# Reshaping a nanobody against a Spirochaetales nucleotidyltransferase domain protein

The target is a nucleotidyltransferase domain-containing protein from Spirochaetales. Its site combines a helix bearing hydrophobic and charged side chains with neighbouring strands and loops.

Target sequence: MEDWPVTMRRFLQRRRMQRERTHQELHQRAAAQARDVVELIGQRYRPRRIIQWGSVLHPELFREFSDIDIAVEGITDPELFFRLVGDAEKLTTFPLDIVQLEQIDPAYRALILRKGVVVYECPQ

Starting nanobody: QVQLVESGGGLVQPGGSLRLSCVASGFTLGIQPINWFRQAPGKEREFVAGVVGKLALAYYADSVKGRFTVSRDDAKNTVYLQMNSLKPEDTGVYYCKRYDKRRGEDLWGQGTQVTVSS

Backbone model:
């Protein structure tokens, strides 16, 4: 007779490793799409800065329901900003949360700047 | 069948108020932008207001700032446009819009007429 506890442990371990591999692949796709978004925004709109933050920075926490979180500084015209968001939405299949850094409450802005990574800064 | 349906338009005197609703069906609003546009006779559609993201951040055209408020109710799958201190130049058909990622194109509602007249 096979040892049932050992067989069950191997099954559960295989399932966990497959799930981890799936989440890693999901994160890799999100990170690639986030880079495409940053490149498009930088090229077309020339903002002051773009900050990547949130779960894309944390591969182990990224899941199917995770979003791409980006903060943009230096685009203050609302019509221009929504044009920018519309262009960016076309580059990703993930939910995309773009905030205008000047629009948000200072405490939240400070958090984004502390926890995030500047991924674009406009040359002078 | 995915669609956006506006309602709440009507005839109102200058200085009056109206509340427009944009109900989404066939999909969940999510965190994607929902924008309000308007079109006066003989003119092109123009941006009025929009809401986006987890924080439901609101954005406004200069011509409506301080008078209009956009908001979102995720439980009702609805976006609202509260219009106060209405002026004759606010007259037009009001549309809500979002990008439909599945179809690769904008999804527009049918519009609701707002008329501001003495």

Numbering runs sequentially along each chain, not by an antibody scheme. On the target, the helix presents Phe81, Phe82, Val85 and Glu89, a strand runs from Leu96 to Gln100, and Asp67, Asp69 and Asp97 form an acidic patch. All three of the nanobody's binding loops, CDR1 to CDR3, reach the site.

Every structure and outcome here comes from computational prediction, not measurement. Each step changes the working design, the best binder so far, and is compared with it.

## Gly50Ser

What happens when this CDR2 glycine gains a small polar side chain? The modelled interface deteriorates sharply. Gly50 only grazes target Phe82, and the serine variant has no reliable pose, perhaps for lack of room.

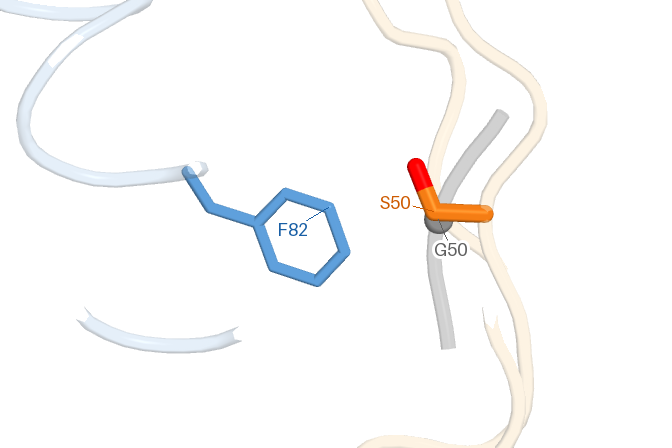
Gly50Ser beside target Phe82, with old side chains in gray, new ones in orange and target residues in blue. In every panel, a dashed line is a polar contact in that particular model; only those that persist from model to model count as bonds in the text.

## Ile34Thr

Does a smaller, more polar residue suit this CDR1 position? It comes out ahead in the prediction and joins the working design. Neither residue steadily touches the target, so the effect is probably indirect. Binder Lys54 gains a backbone hydrogen bond to target Asp97, and binder Phe37 meets target Phe82. Meanwhile, binder Pro33 and Val52 leave that ring, and binder Tyr59 leaves target Gln100.

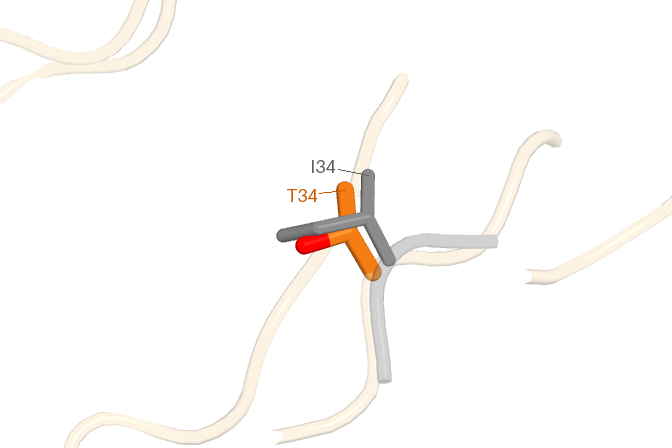
Ile34Thr, with no target residue close enough to draw.

## Leu55Ile

Can an isomer stand in for this CDR2 leucine? It falls far behind in the prediction. Leu55 rests against target Tyr108, whereas the variant cannot be placed with confidence. Both residues are hydrophobic, which suggests that the branching point matters.

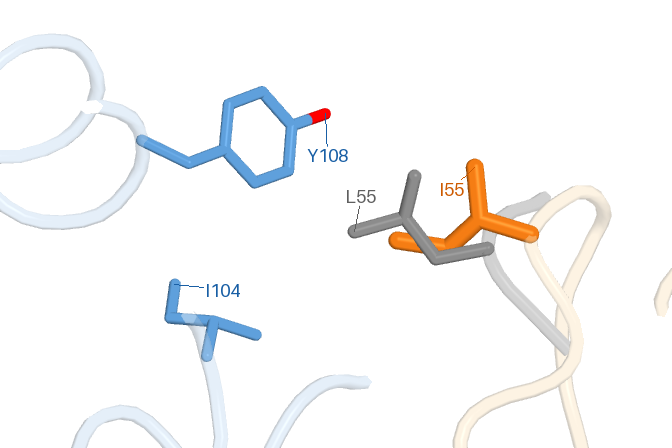
Leu55Ile laid onto the earlier pose, with target Ile104 and Tyr108.

## Leu57Glu

How does an acid fare further along CDR2? The modelled interface deteriorates. Leu57 lies against target Val99 and Ile104, while glutamate instead touches target Gln100 and hydrogen-bonds to its backbone. That bond apparently does not repay the lost hydrophobic packing, even with binder Tyr99 gaining contact with target Glu89.

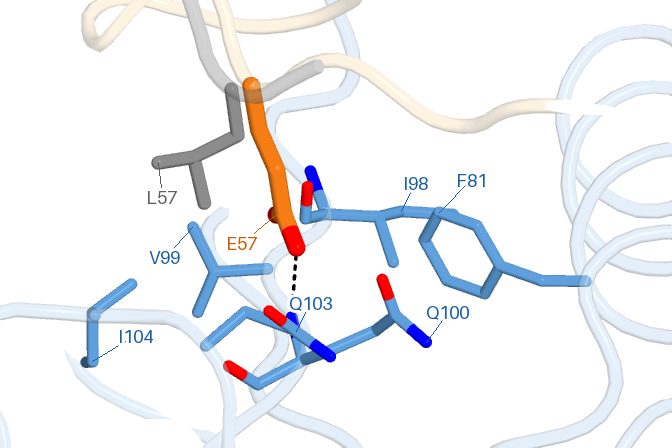
Leu57Glu among target residues including Val99, Gln100 and Ile104.

## Lys54His

What if this CDR2 lysine becomes histidine? The variant comes out far behind in the prediction. Lys54 forms salt bridges with target Asp67 and Asp69, besides touching target Asp97 and making a backbone hydrogen bond to it. Histidine yields no dependable pose, so the roles of charge and shape cannot be separated.

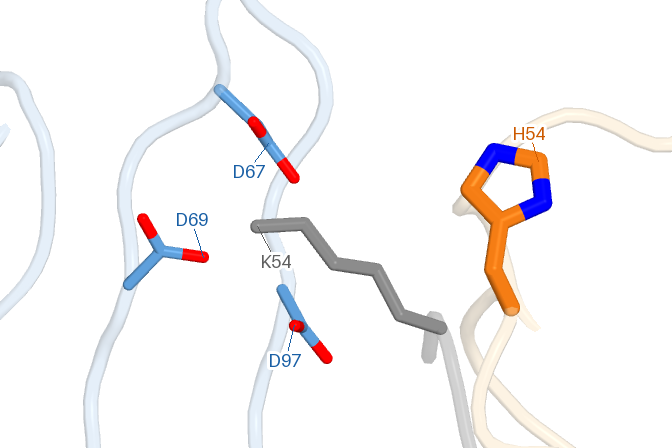
Lys54His laid onto the earlier pose, with target Asp67, Asp69 and Asp97.

## Gly53Leu

Can the neighbouring CDR2 glycine take a hydrophobic side chain? The modelled interface deteriorates greatly. Gly53 just brushes target Asp97, and with leucine no convincing complex emerges. The loop may need glycine's compactness or backbone freedom.

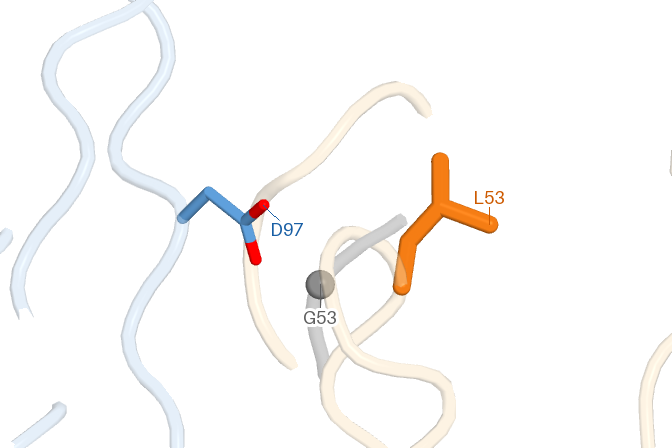
Gly53Leu laid onto the earlier pose, beside target Asp97.

## Gly53Asp

How about aspartate there? It too lands far behind in the prediction. Glycine's light touch on target Asp97 gives way to an uncertain pose. Repulsion could contribute, but would not explain the leucine result.

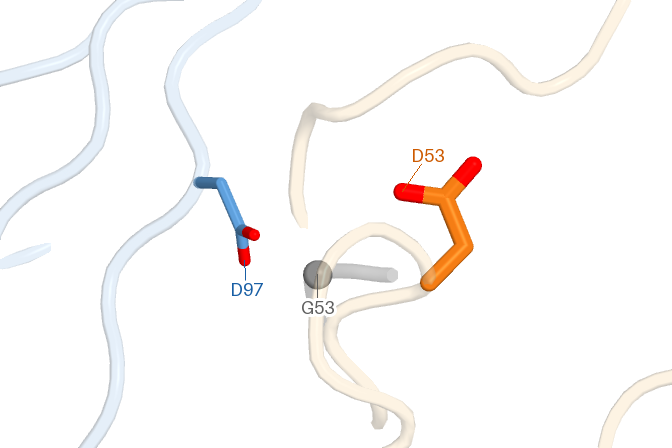
Gly53Asp overlaid on the earlier pose, beside target Asp97.

## Gly53Thr

What does an uncharged polar residue do in that spot? Again the modelled interface deteriorates steeply. Threonine finds no trustworthy placement where glycine skims target Asp97, pointing to geometry more than polarity.

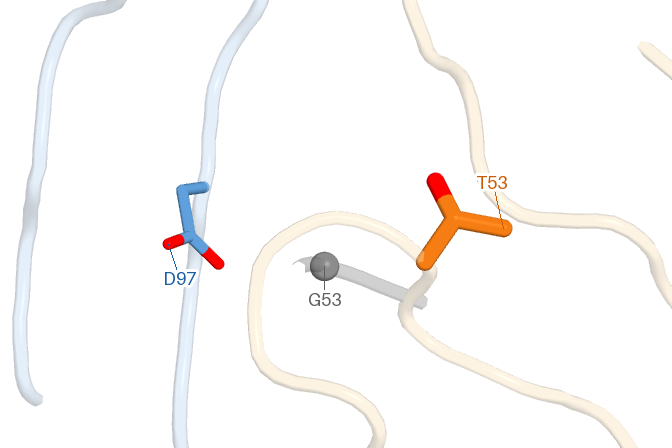
Gly53Thr superimposed on the earlier pose, near target Asp97.

## Gly53Ala

And if position 53 gains only a methyl group? Alanine also comes out far behind in the prediction, without a reliable pose. Since glycine hardly engages target Asp97, its value probably lies in a tight fit or in backbone angles that other residues disfavor.

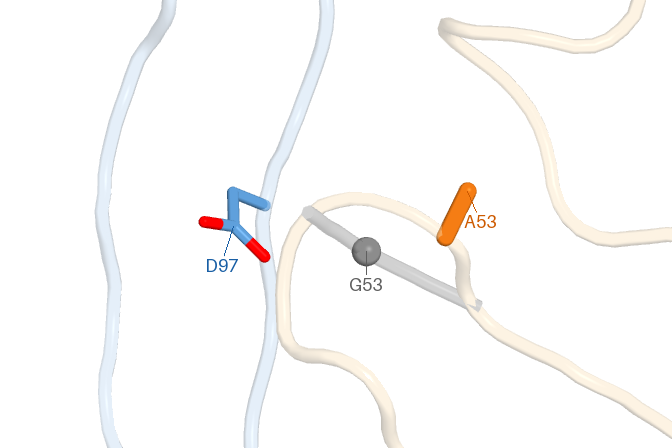
Gly53Ala laid onto the earlier pose, near target Asp97.

## Lys101Leu

Can leucine replace this CDR3 lysine? The modelled interface deteriorates severely. Lys101 lies along target Glu89, forms a salt bridge with it, and hydrogen-bonds to the backbone of target Thr92 and Phe94. Leucine's side chain can make none of those polar links, plausibly explaining why its pose is uncertain.

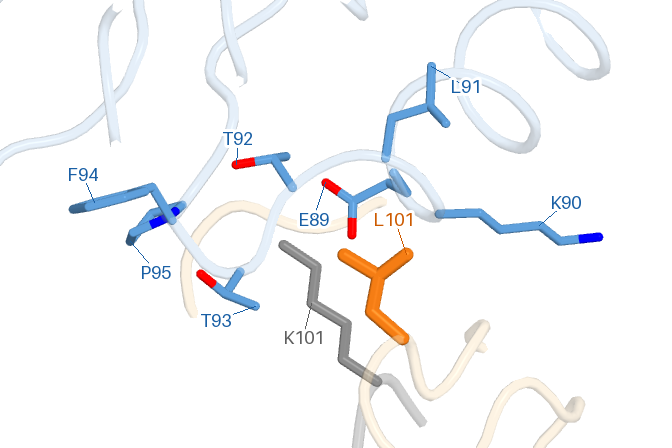
Lys101Leu laid onto the earlier pose, with target Glu89 through Pro95.

## Lys54Gln

Back in CDR2, does flexible, neutral glutamine serve at position 54? It ends up far behind in the prediction. Lysine's links to the target's acidic patch give way to no credible pose, so length and polarity alone seem insufficient.

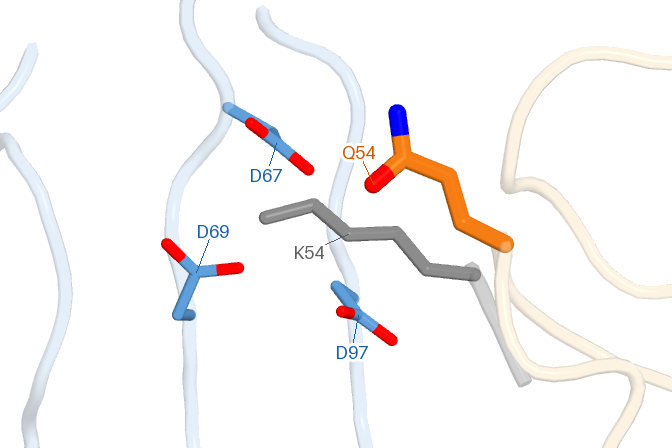
Lys54Gln overlaid on the earlier pose, with target Asp67, Asp69 and Asp97.

## Asn35Leu

What follows from making this CDR1 residue hydrophobic? The modelled interface improves greatly, and the change is kept alongside Ile34Thr. Both residues touch target Phe82, but leucine likely suits the aromatic ring better than a polar amide does.

Other contacts shift too. Binder Ile31 trades target Asp67 for Leu96, and binder Pro33 replaces binder Phe37 against target Phe82. Binder Phe47 gains target Pro78, while binder Leu57 loses target Ile104.

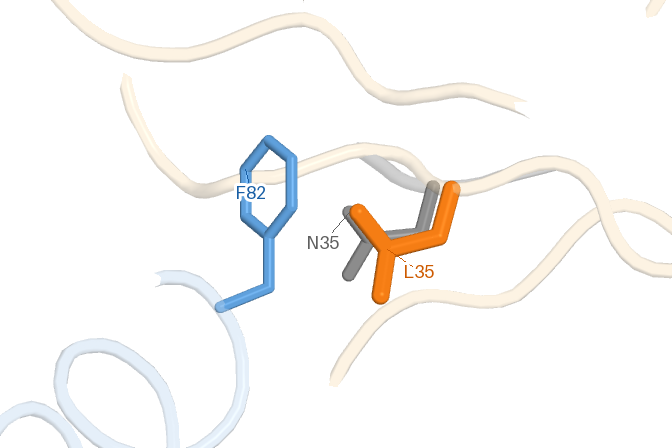
Asn35Leu beside target Phe82.

## Tyr99Asp

Does an acid suit this aromatic CDR3 position? It comes out behind in the prediction. Tyr99 leans on target Lys90, whereas aspartate sits near target Glu89, where the like charges probably repel. Binder Ile31 also loses touch with target Leu96.

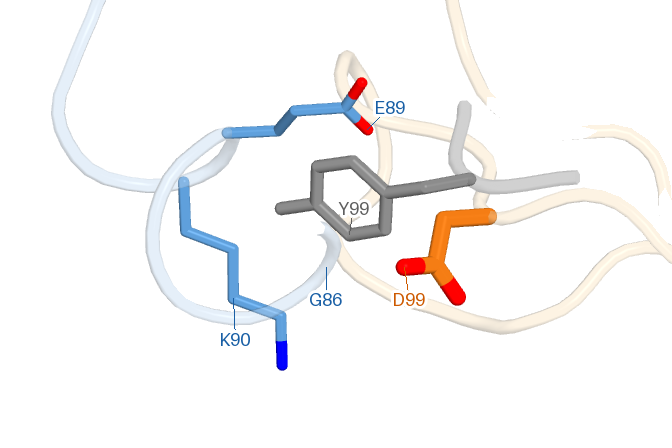
Tyr99Asp with target Gly86, Glu89 and Lys90.

## Tyr99Leu

What about leucine instead? The prediction is about level, so tyrosine stays. The nanobody adopts a different pose, with Leu99 against target Glu79, Phe82 and Arg83 rather than Lys90. The tie therefore does not show that leucine does tyrosine's job.

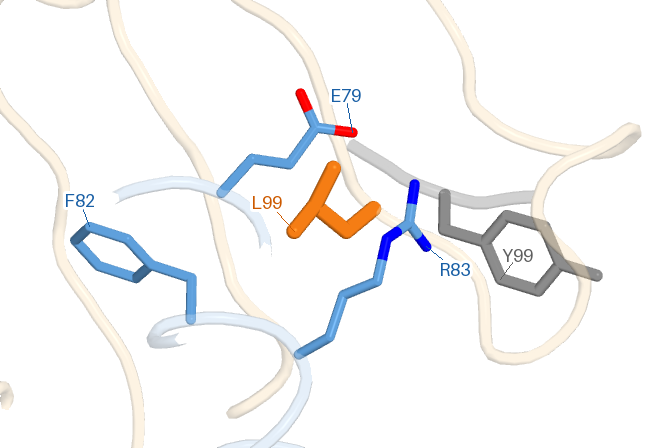
Tyr99Leu with the old binder laid onto the new pose, near target Glu79, Phe82 and Arg83.

## Val52Ile

What does one more carbon do at this CDR2 position? The modelled interface is essentially unchanged, and valine remains. Val52 touches target Phe82, and isoleucine also reaches target Phe81 and Val85. Broader contact need not mean a better design.

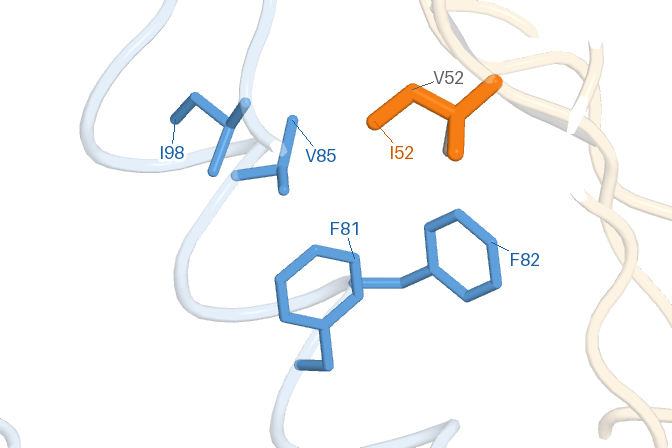
Val52Ile with target Phe81, Phe82, Val85 and Ile98.

## Pro33Ala

How does CDR1 respond when its proline becomes alanine? The modelled interface improves, and the change enters the working design. Pro33 touches target Phe82, Val85 and Glu89, while alanine keeps Phe82 and makes a backbone hydrogen bond to Glu89. Alanine has the backbone NH that proline lacks, which may explain the gain, even though binder Lys101 loses its salt bridge to that glutamate.

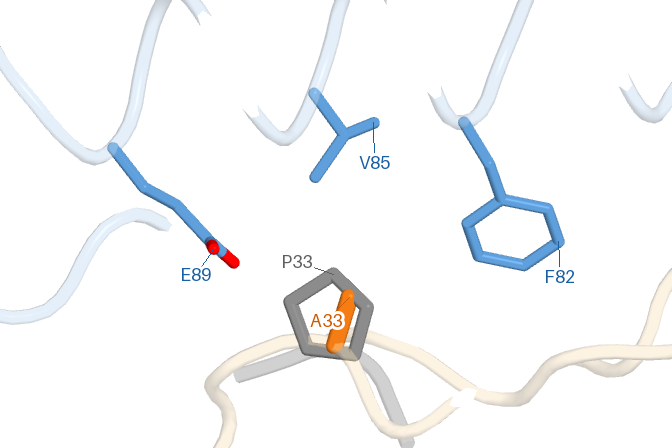
Pro33Ala with target Phe82, Val85 and Glu89.

## Lys54Ile

Can a branched hydrophobic residue occupy position 54 in CDR2? It roughly ties in the prediction, and lysine is retained. In this working design, Lys54 has a salt bridge to target Asp67 and a backbone hydrogen bond to target Asp97. Isoleucine gives up the bridge, keeps the bond and nestles against Asp97.

Positive charge thus appears dispensable here. The contacts do not explain why histidine and glutamine differ so much, though both are changes to an earlier working design.

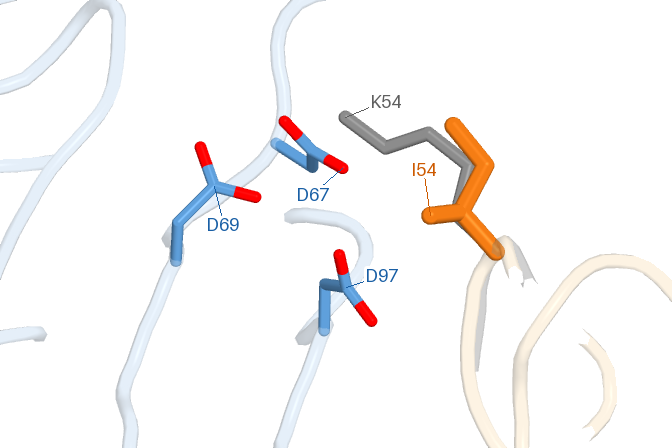
Lys54Ile with target Asp67, Asp69 and Asp97.

## Pro33Ala + Ile34Thr + Asn35Leu

The best design overall carries these three CDR1 changes and comes out far ahead of the start, with a confidently predicted interface.

Final sequence: QVQLVESGGGLVQPGGSLRLSCVASGFTLGIQATLWFRQAPGKEREFVAGVVGKLALAYYADSVKGRFTVSRDDAKNTVYLQMNSLKPEDTGVYYCKRYDKRRGEDLWGQGTQVTVSS

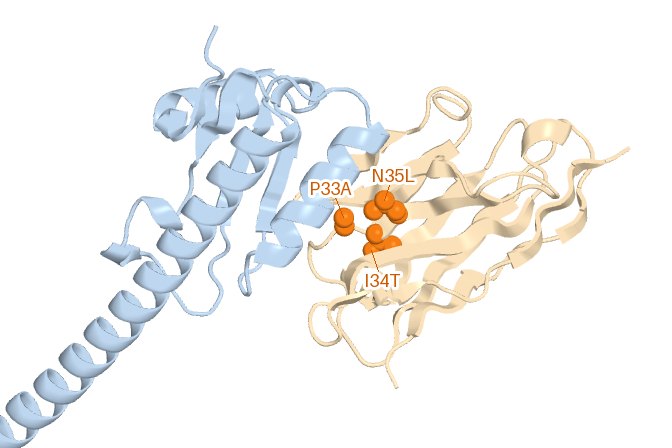
The final complex, with the target pale blue, the binder pale orange and the side chains of Pro33Ala + Ile34Thr + Asn35Leu as orange spheres.

So what does this target want? The predictions favor hydrophobic cover for its Phe82, supplied by binder Ala33, Leu35, Val52, Tyr59 and framework Phe47. Near target Glu89 they favor hydrogen-bond donors: the binder's backbone at position 33, and its Lys101, which reaches the backbone of target Thr92. Threonine is preferred to isoleucine at binder position 34, despite making no steady contact.

Along the target's strand and beyond, the favored binder rests Ile31 on target Pro95 to Asp97, Leu57 on target Val99 and Leu55 on target Tyr108. Binder position 54 keeps a backbone hydrogen bond to target Asp97 with either lysine or isoleucine.

On the binder, the predictions argue against replacing Gly53, and against serine at 50, histidine or glutamine at 54, isoleucine at 55, leucine at 101, and acidic side chains at 57 or 99.